Redesigning a minibinder against the toxin RelE

The target was the addiction module toxin RelE from Lactobacillaceae: MQVEFYERGCKPFFKKHRRQQNDVEAMIRAAITREVATGMTKVKLATKKRVAGQSIYEFRLNLGKLGSARLAFTVDQDHATVYFISSHFQKATFSHEFGQVVTEIERR

The starting binder was: QAKARNMTLPEAQRKMKSIKKNEPEEMGRIIDAAIANEARGGSGLSPADREYLQEMFSVSLFLHEEARKAQ

Structure prediction before any mutation:
Amino acid sequence: MQVEFYERGCKPFFKKHRRQQNDVEAMIRAAITREVATGMTKVKLATKKRVAGQSIYEFRLNLGKLGSARLAFTVDQDHATVYFISSHFQKATFSHEFGQVVTEIERR
Amino acid sequence: QAKARNMTLPEAQRKMKSIKKNEPEEMGRIIDAAIANEARGGSGLSPADREYLQEMFSVSLFLHEEARKAQ
Repeated sequence: MQVEFYERGCKPFFKKHRRQQNDVEAMIRAAITREVATGMTKVKLATKKRVAGQSIYEFRLNLGKLGSARLAFTVDQDHATVYFISSHFQKATFSHEFGQVVTEIERR
Repeated sequence: QAKARNMTLPEAQRKMKSIKKNEPEEMGRIIDAAIANEARGGSGLSPADREYLQEMFSVSLFLHEEARKAQ
């Protein structure tokens, strides 16, 4: 399964964690592949809106001392795109911040 | 098991059940260890931790492919 990261939505998180970016990307890739393979049991819809005709799923990943990360992603067959990543401390504003990213993508 | 290509479907399903049960604790432990290793001037993931992520990925790909074949 191919997993891509949308730069605008993911860059702020990875800039805060540059030293761990490759490791975190590997962990996210493994977790998304696992969820797709097991029927998306640990995810929920992030929003009612769609991106490129795809539903957007959300789940939380434990990143130890970095905190929890919430990420929004889409899946199209064997291809997944992570559109947004935020830290655990931003969960109260996650839907608002992601809503702005979705609006920006839809203007294209 | 490091090679998903040698798995049977029941074996992969059992491995995935264990992976999903342990994943929250293991992910936190793996990244904390990588941070500590980098702070000492070493590389991030240990060989064992890299193998764990590789196993999760391999088992997941196997199950995904089997589900695709069933369609």

All structures, gains, losses and neutral effects described here are computational estimates, not measurements.

The first trial swapped Lys20 to Asp and Asp32 to Asn in the binder's second helix. Our calculations indicated that the pair strongly favored complex formation, and both were kept. Lys20 had formed a salt bridge with target Glu35, whereas Asp20 paired with target Arg34 and Lys42. Asn32 preserved the hydrogen bond to the backbone of target Lys65. An acid probably suited the basic patch better, though neither swap was tested alone.

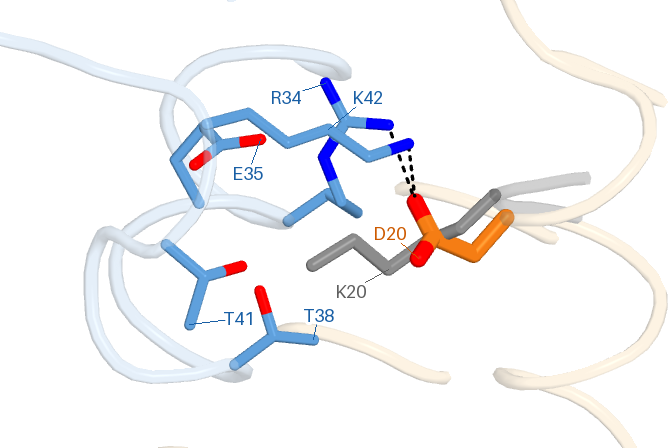
Lys20 to Asp, with the old side chain gray, the new one orange, and target Arg34, Glu35, Thr38, Thr41 and Lys42 blue. Throughout, dashed lines are the polar contacts of just the one model drawn; some don't hold up in repeat predictions, and the text doesn't count them.

The second trial swapped binder Glu38 to Tyr, further along that helix. The model said this greatly weakened the interface, so it was dropped. Glu38 had hydrogen-bonded to target Gln20. The variant could not be placed reliably, so a poor fit for the bulky ring was only a guess.

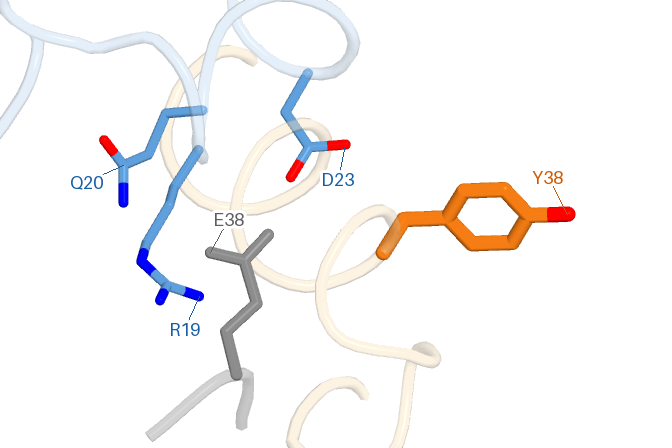
Glu38 to Tyr, laid onto the earlier pose, near target Arg19, Gln20 and Asp23.

The third trial combined binder Ile35 to Leu with Phe57 to Glu, in the third helix. Scoring placed the pair above the running best, and both were carried forward. Leu35 lay against target Gln20 and Leu66, as Ile had. Glu57 stayed against target Arg29 and Thr33 and added a hydrogen bond to the backbone of Met1, suggesting that this partly basic site suited a carboxylate.

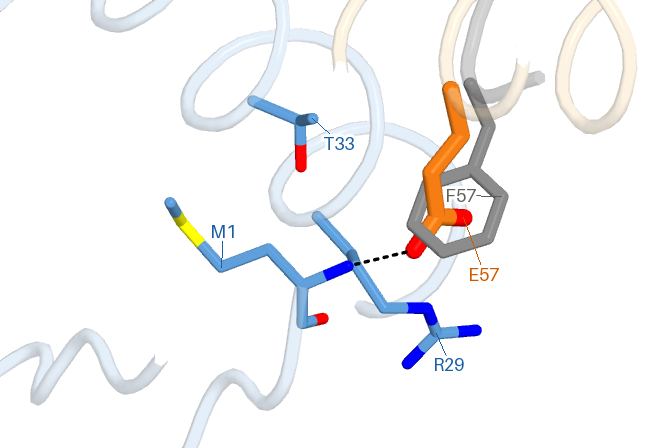
Phe57 to Glu beside target Met1, Arg29 and Thr33.

The fourth trial swapped binder Glu38 to Thr and Leu61 to Ser. Predicted binding was much weaker, and neither was kept. Thr38 touched target Arg19 but gave up the bond to Gln20, while the small, polar Ser61 hardly reached target Met1 and Thr33, which Leu had covered. Either loss could have mattered.

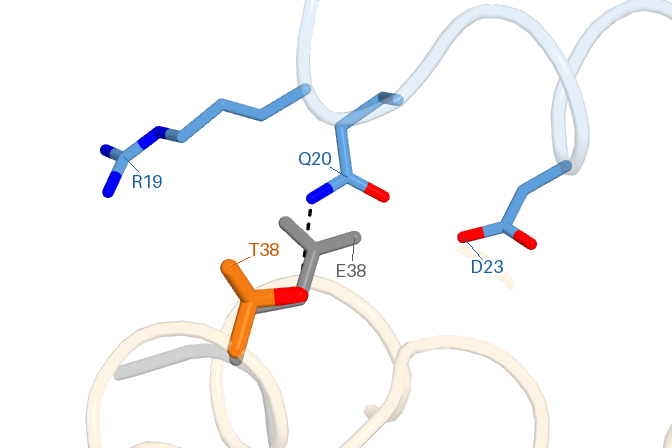
Glu38 to Thr near target Arg19, Gln20 and Asp23.

The fifth trial swapped binder Asp20 to Tyr and Asn32 to Tyr. Our calculations indicated that this strongly disfavored complex formation, and the running best stood. No dependable pose emerged. Tyr could not have supplied Asp20's salt bridges, and a ring might have crowded target Gly64 and Lys65, where Asn32 had rested.

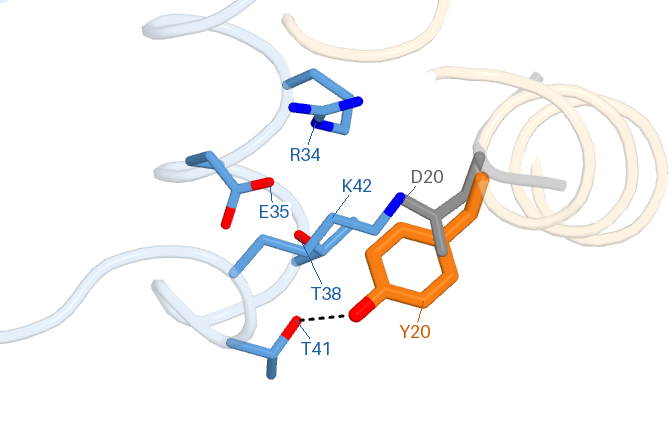
Asp20 to Tyr among target Arg34, Glu35, Thr38, Thr41 and Lys42.

The sixth trial swapped Leu53 to Val in the binder's third helix. The model said this weakened the interface, so Leu stayed. Leu had spanned target Ala26, Met27 and Ala30, and the shorter Val no longer reached Ala30, which plausibly explained the cost.

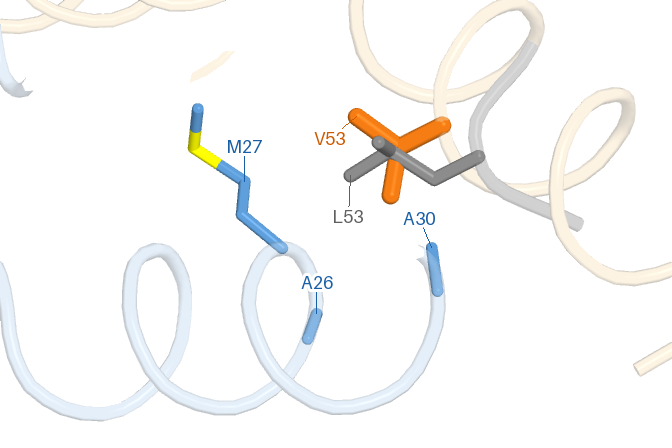
Leu53 to Val against target Ala26, Met27 and Ala30.

The seventh trial swapped Glu23 to Met and Ile31 to Met in the binder's second helix. Scoring put the pair above the running best, and both were adopted. Met23 lay along target Arg34 without Glu's salt bridge, and Met31 kept Ile's hydrophobic partners, target Met27, Leu63 and Leu66. Flexible Met may have fitted more snugly, but no new contact explained the gain.

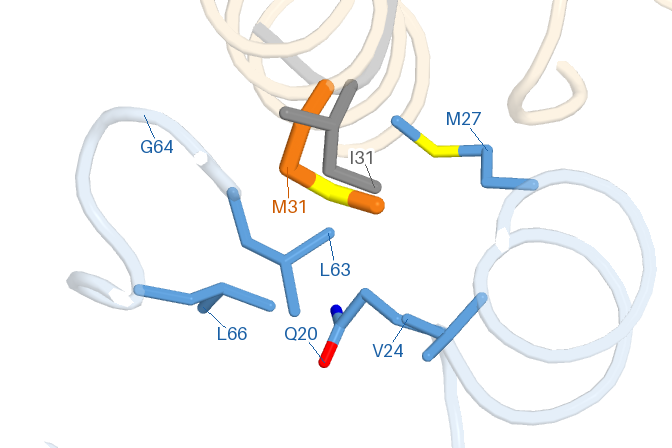
Ile31 to Met with nearby target residues, including Met27, Leu63 and Leu66.

The eighth trial swapped binder Asp20 to Phe and Met23 to Asp. Binding was predicted to be far weaker, and both were discarded. The swaps removed the acid that paired with target Arg34 and a nonpolar chain that lay against it. An acid at position 23 apparently did not compensate, though the variant's placement was uncertain.

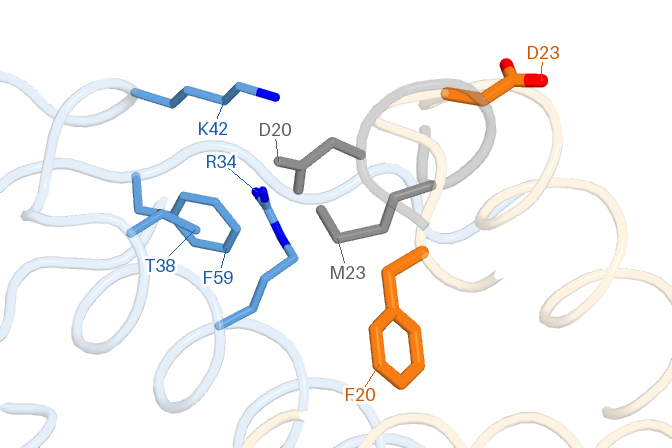
Asp20 to Phe and Met23 to Asp, laid onto the earlier pose, near target Arg34, Thr38, Lys42 and Phe59.

The ninth trial swapped Arg50 to Lys and Ser60 to Trp in the binder's third helix. Our calculations indicated that this disfavored complex formation, and neither was kept. Lys50 lost Arg's glancing contact with target Asp23. Trp60 reached beyond target Thr33 to Met1, Ala37 and Asp78, but binder Met16, Leu53 and Leu61 lost contacts. The ring may have gained its surface at their expense.

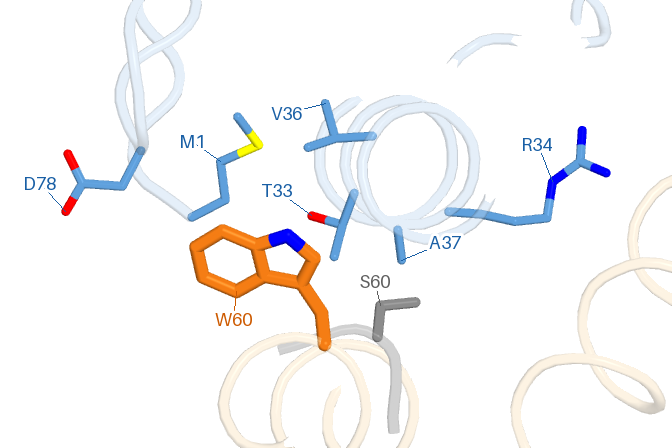
Ser60 to Trp with nearby target residues, including Met1, Thr33, Ala37 and Asp78.

The tenth trial swapped binder His64 to Ile, a turn further along. The model said this strengthened the interface, and it joined the running best. Ile gave up a hydrogen bond to target Asp78 but covered Val36 as well as Ala37, and binder Arg68 gained a hydrogen bond to the backbone of target Gln77. An aliphatic side chain seemed the better match for this nonpolar spot.

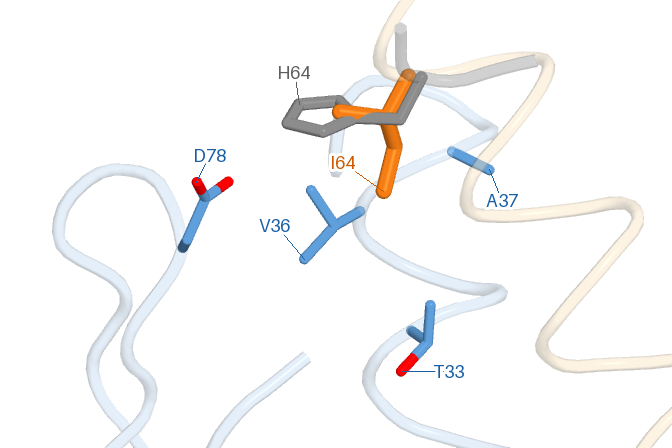
His64 to Ile beside target Thr33, Val36, Ala37 and Asp78.

The eleventh trial swapped Ile30 to Tyr in the binder's second helix. Scoring placed it below the running best, and it was dropped. Ile had rested on target Met27, which Tyr only grazed, and binder Leu53 lost hold of target Ala26 and Ala30. The ring probably disturbed this shared patch.

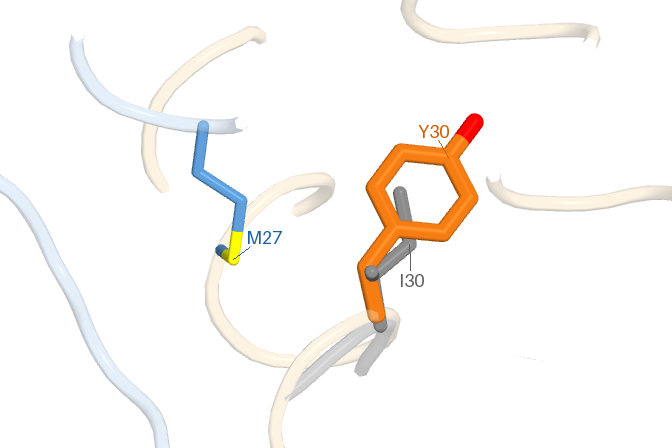
Ile30 to Tyr next to target Met27.

The twelfth trial paired binder Lys15 to Leu with Leu53 to Val. Predicted binding was about the same, so neither was adopted. Position 15, in the second helix, made no lasting target contact either way. Val53 again missed target Ala30, but a new salt bridge from binder Arg50 to target Asp23 may have offset that.

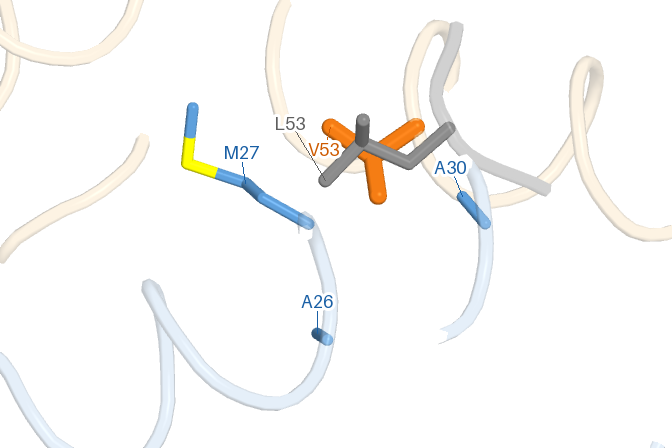
Leu53 to Val facing target Ala26, Met27 and Ala30.

The thirteenth trial paired Met7 to Tyr, in a binder loop, with Leu53 to Val. Our calculations indicated a roughly neutral effect on complex formation, and the running best stood. Position 7 stayed clear of the target, and the previous trial's contact changes recurred. The cost of Val53 thus seemed to depend on the surrounding sequence.

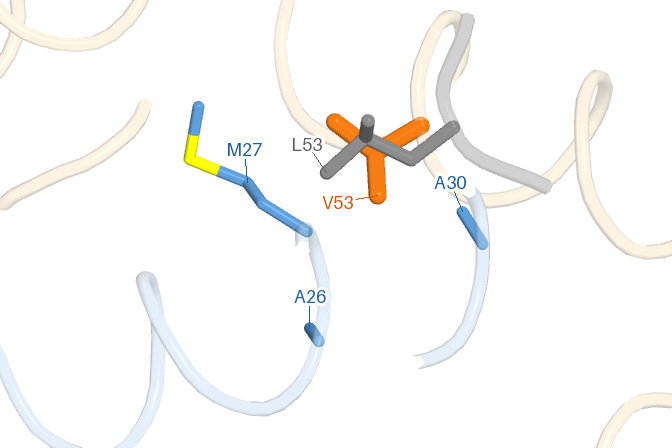
Leu53 to Val alongside target Ala26, Met27 and Ala30.

The fourteenth trial swapped Arg5 to Lys in the binder's first helix. The model said this left the interface essentially intact, and it was not kept. The charge was conserved, and neither side chain engaged the target consistently.

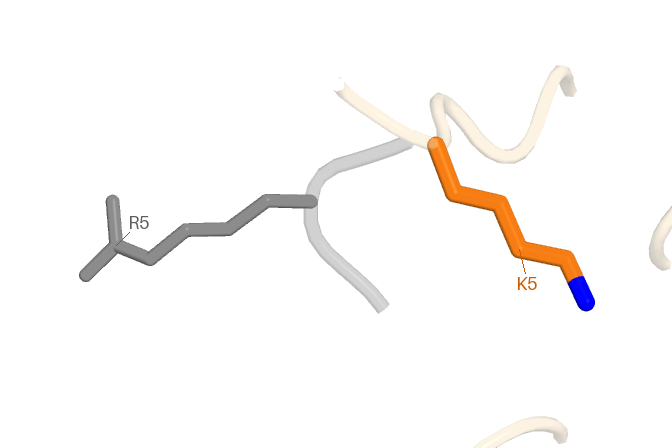
Arg5 to Lys, with the old binder laid onto the new pose and no target residue close enough to draw.

The fifteenth trial swapped binder Met16 to Val and Leu53 to Asn. Scoring placed the pair far below the running best, and both were rejected. Val16 still touched target Arg34. Asn53 traded Leu's nonpolar packing for a hydrogen bond to the backbone of target Ala26, making it the likelier cause, though it was not tested alone.

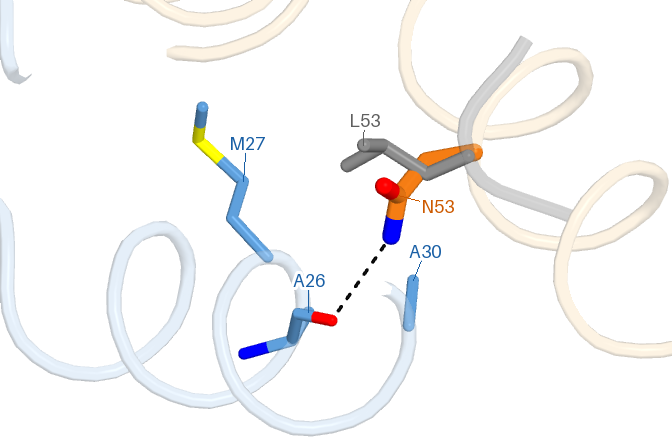
Leu53 to Asn against target Ala26, Met27 and Ala30.

The sixteenth trial swapped binder Ile30 to Val and Glu38 to Val. Computed binding was about the same, and neither was retained. Val30 still lay against target Met27, while Val38 lost the bond to target Gln20 and only brushed Arg19. That bond therefore looked dispensable, perhaps because removing Glu also eased repulsion from target Asp23.

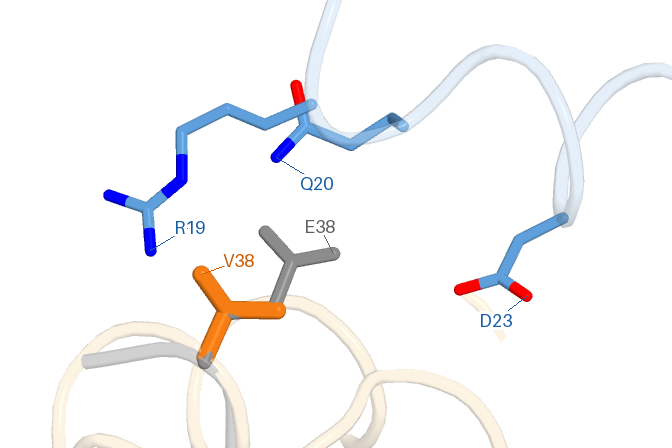
Glu38 to Val near target Arg19, Gln20 and Asp23.

The seventeenth trial swapped binder Arg50 to His and Leu53 to Ser. Our calculations indicated that this disfavored complex formation, and both were dropped. His50 lost the light contact with target Asp23, Ser53 scarcely reached target Ala26, Met27 and Ala30, and binder Ile30 came away from target Met27. Lost hydrophobic packing was the probable reason.

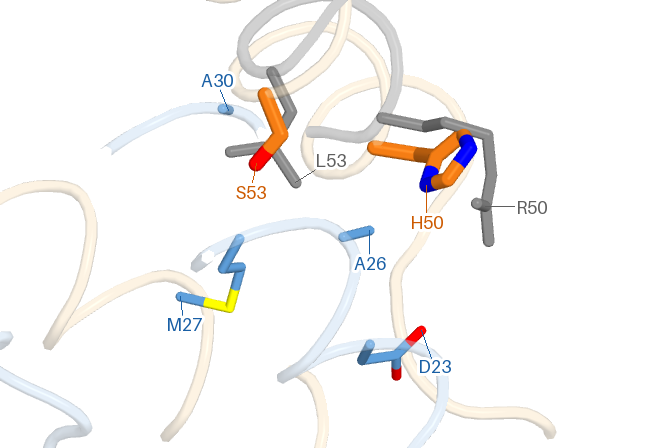
Leu53 to Ser and Arg50 to His near target Asp23, Ala26, Met27 and Ala30.

The overall best design carried Lys20 to Asp, Glu23 to Met, Ile31 to Met, Asp32 to Asn, Ile35 to Leu, Phe57 to Glu and His64 to Ile. It ranked far above the start, with a confidently predicted interface, and its sequence was: QAKARNMTLPEAQRKMKSIDKNMPEEMGRIMNAALANEARGGSGLSPADREYLQEMESVSLFLIEEARKAQ

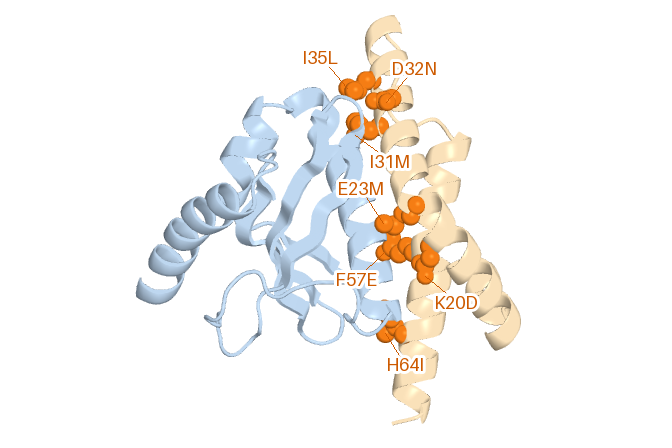
The whole final complex, with the target pale blue, the binder pale orange and the side chains changed from the start as orange spheres.

The predictions favored a binder whose second and third helices laid aliphatic side chains over the target's nonpolar patches. Binder Leu53 covered target Ala26, Met27 and Ala30, with Ile or Val at binder position 30 alongside, and binder Ile64 covered target Val36 and Ala37. Binder Met31 and Leu35 met target Leu66, binder Met23 lay along target Arg34, and binder Leu61 rested on target Met1 and Thr33.

Around that packing, the predictions favored acids facing bases, with binder Asp20 at target Arg34 and binder Glu57 at target Arg29, and a compact polar residue at binder position 32 for the backbone of target Lys65. Of the retained swaps, only His64 to Ile was tested alone. The predictions argued against Tyr at binder positions 30 and 38 and, on the evidence of paired swaps, against aromatic rings at 20, 32 and 60 and small polar replacements for Leu53 and Leu61.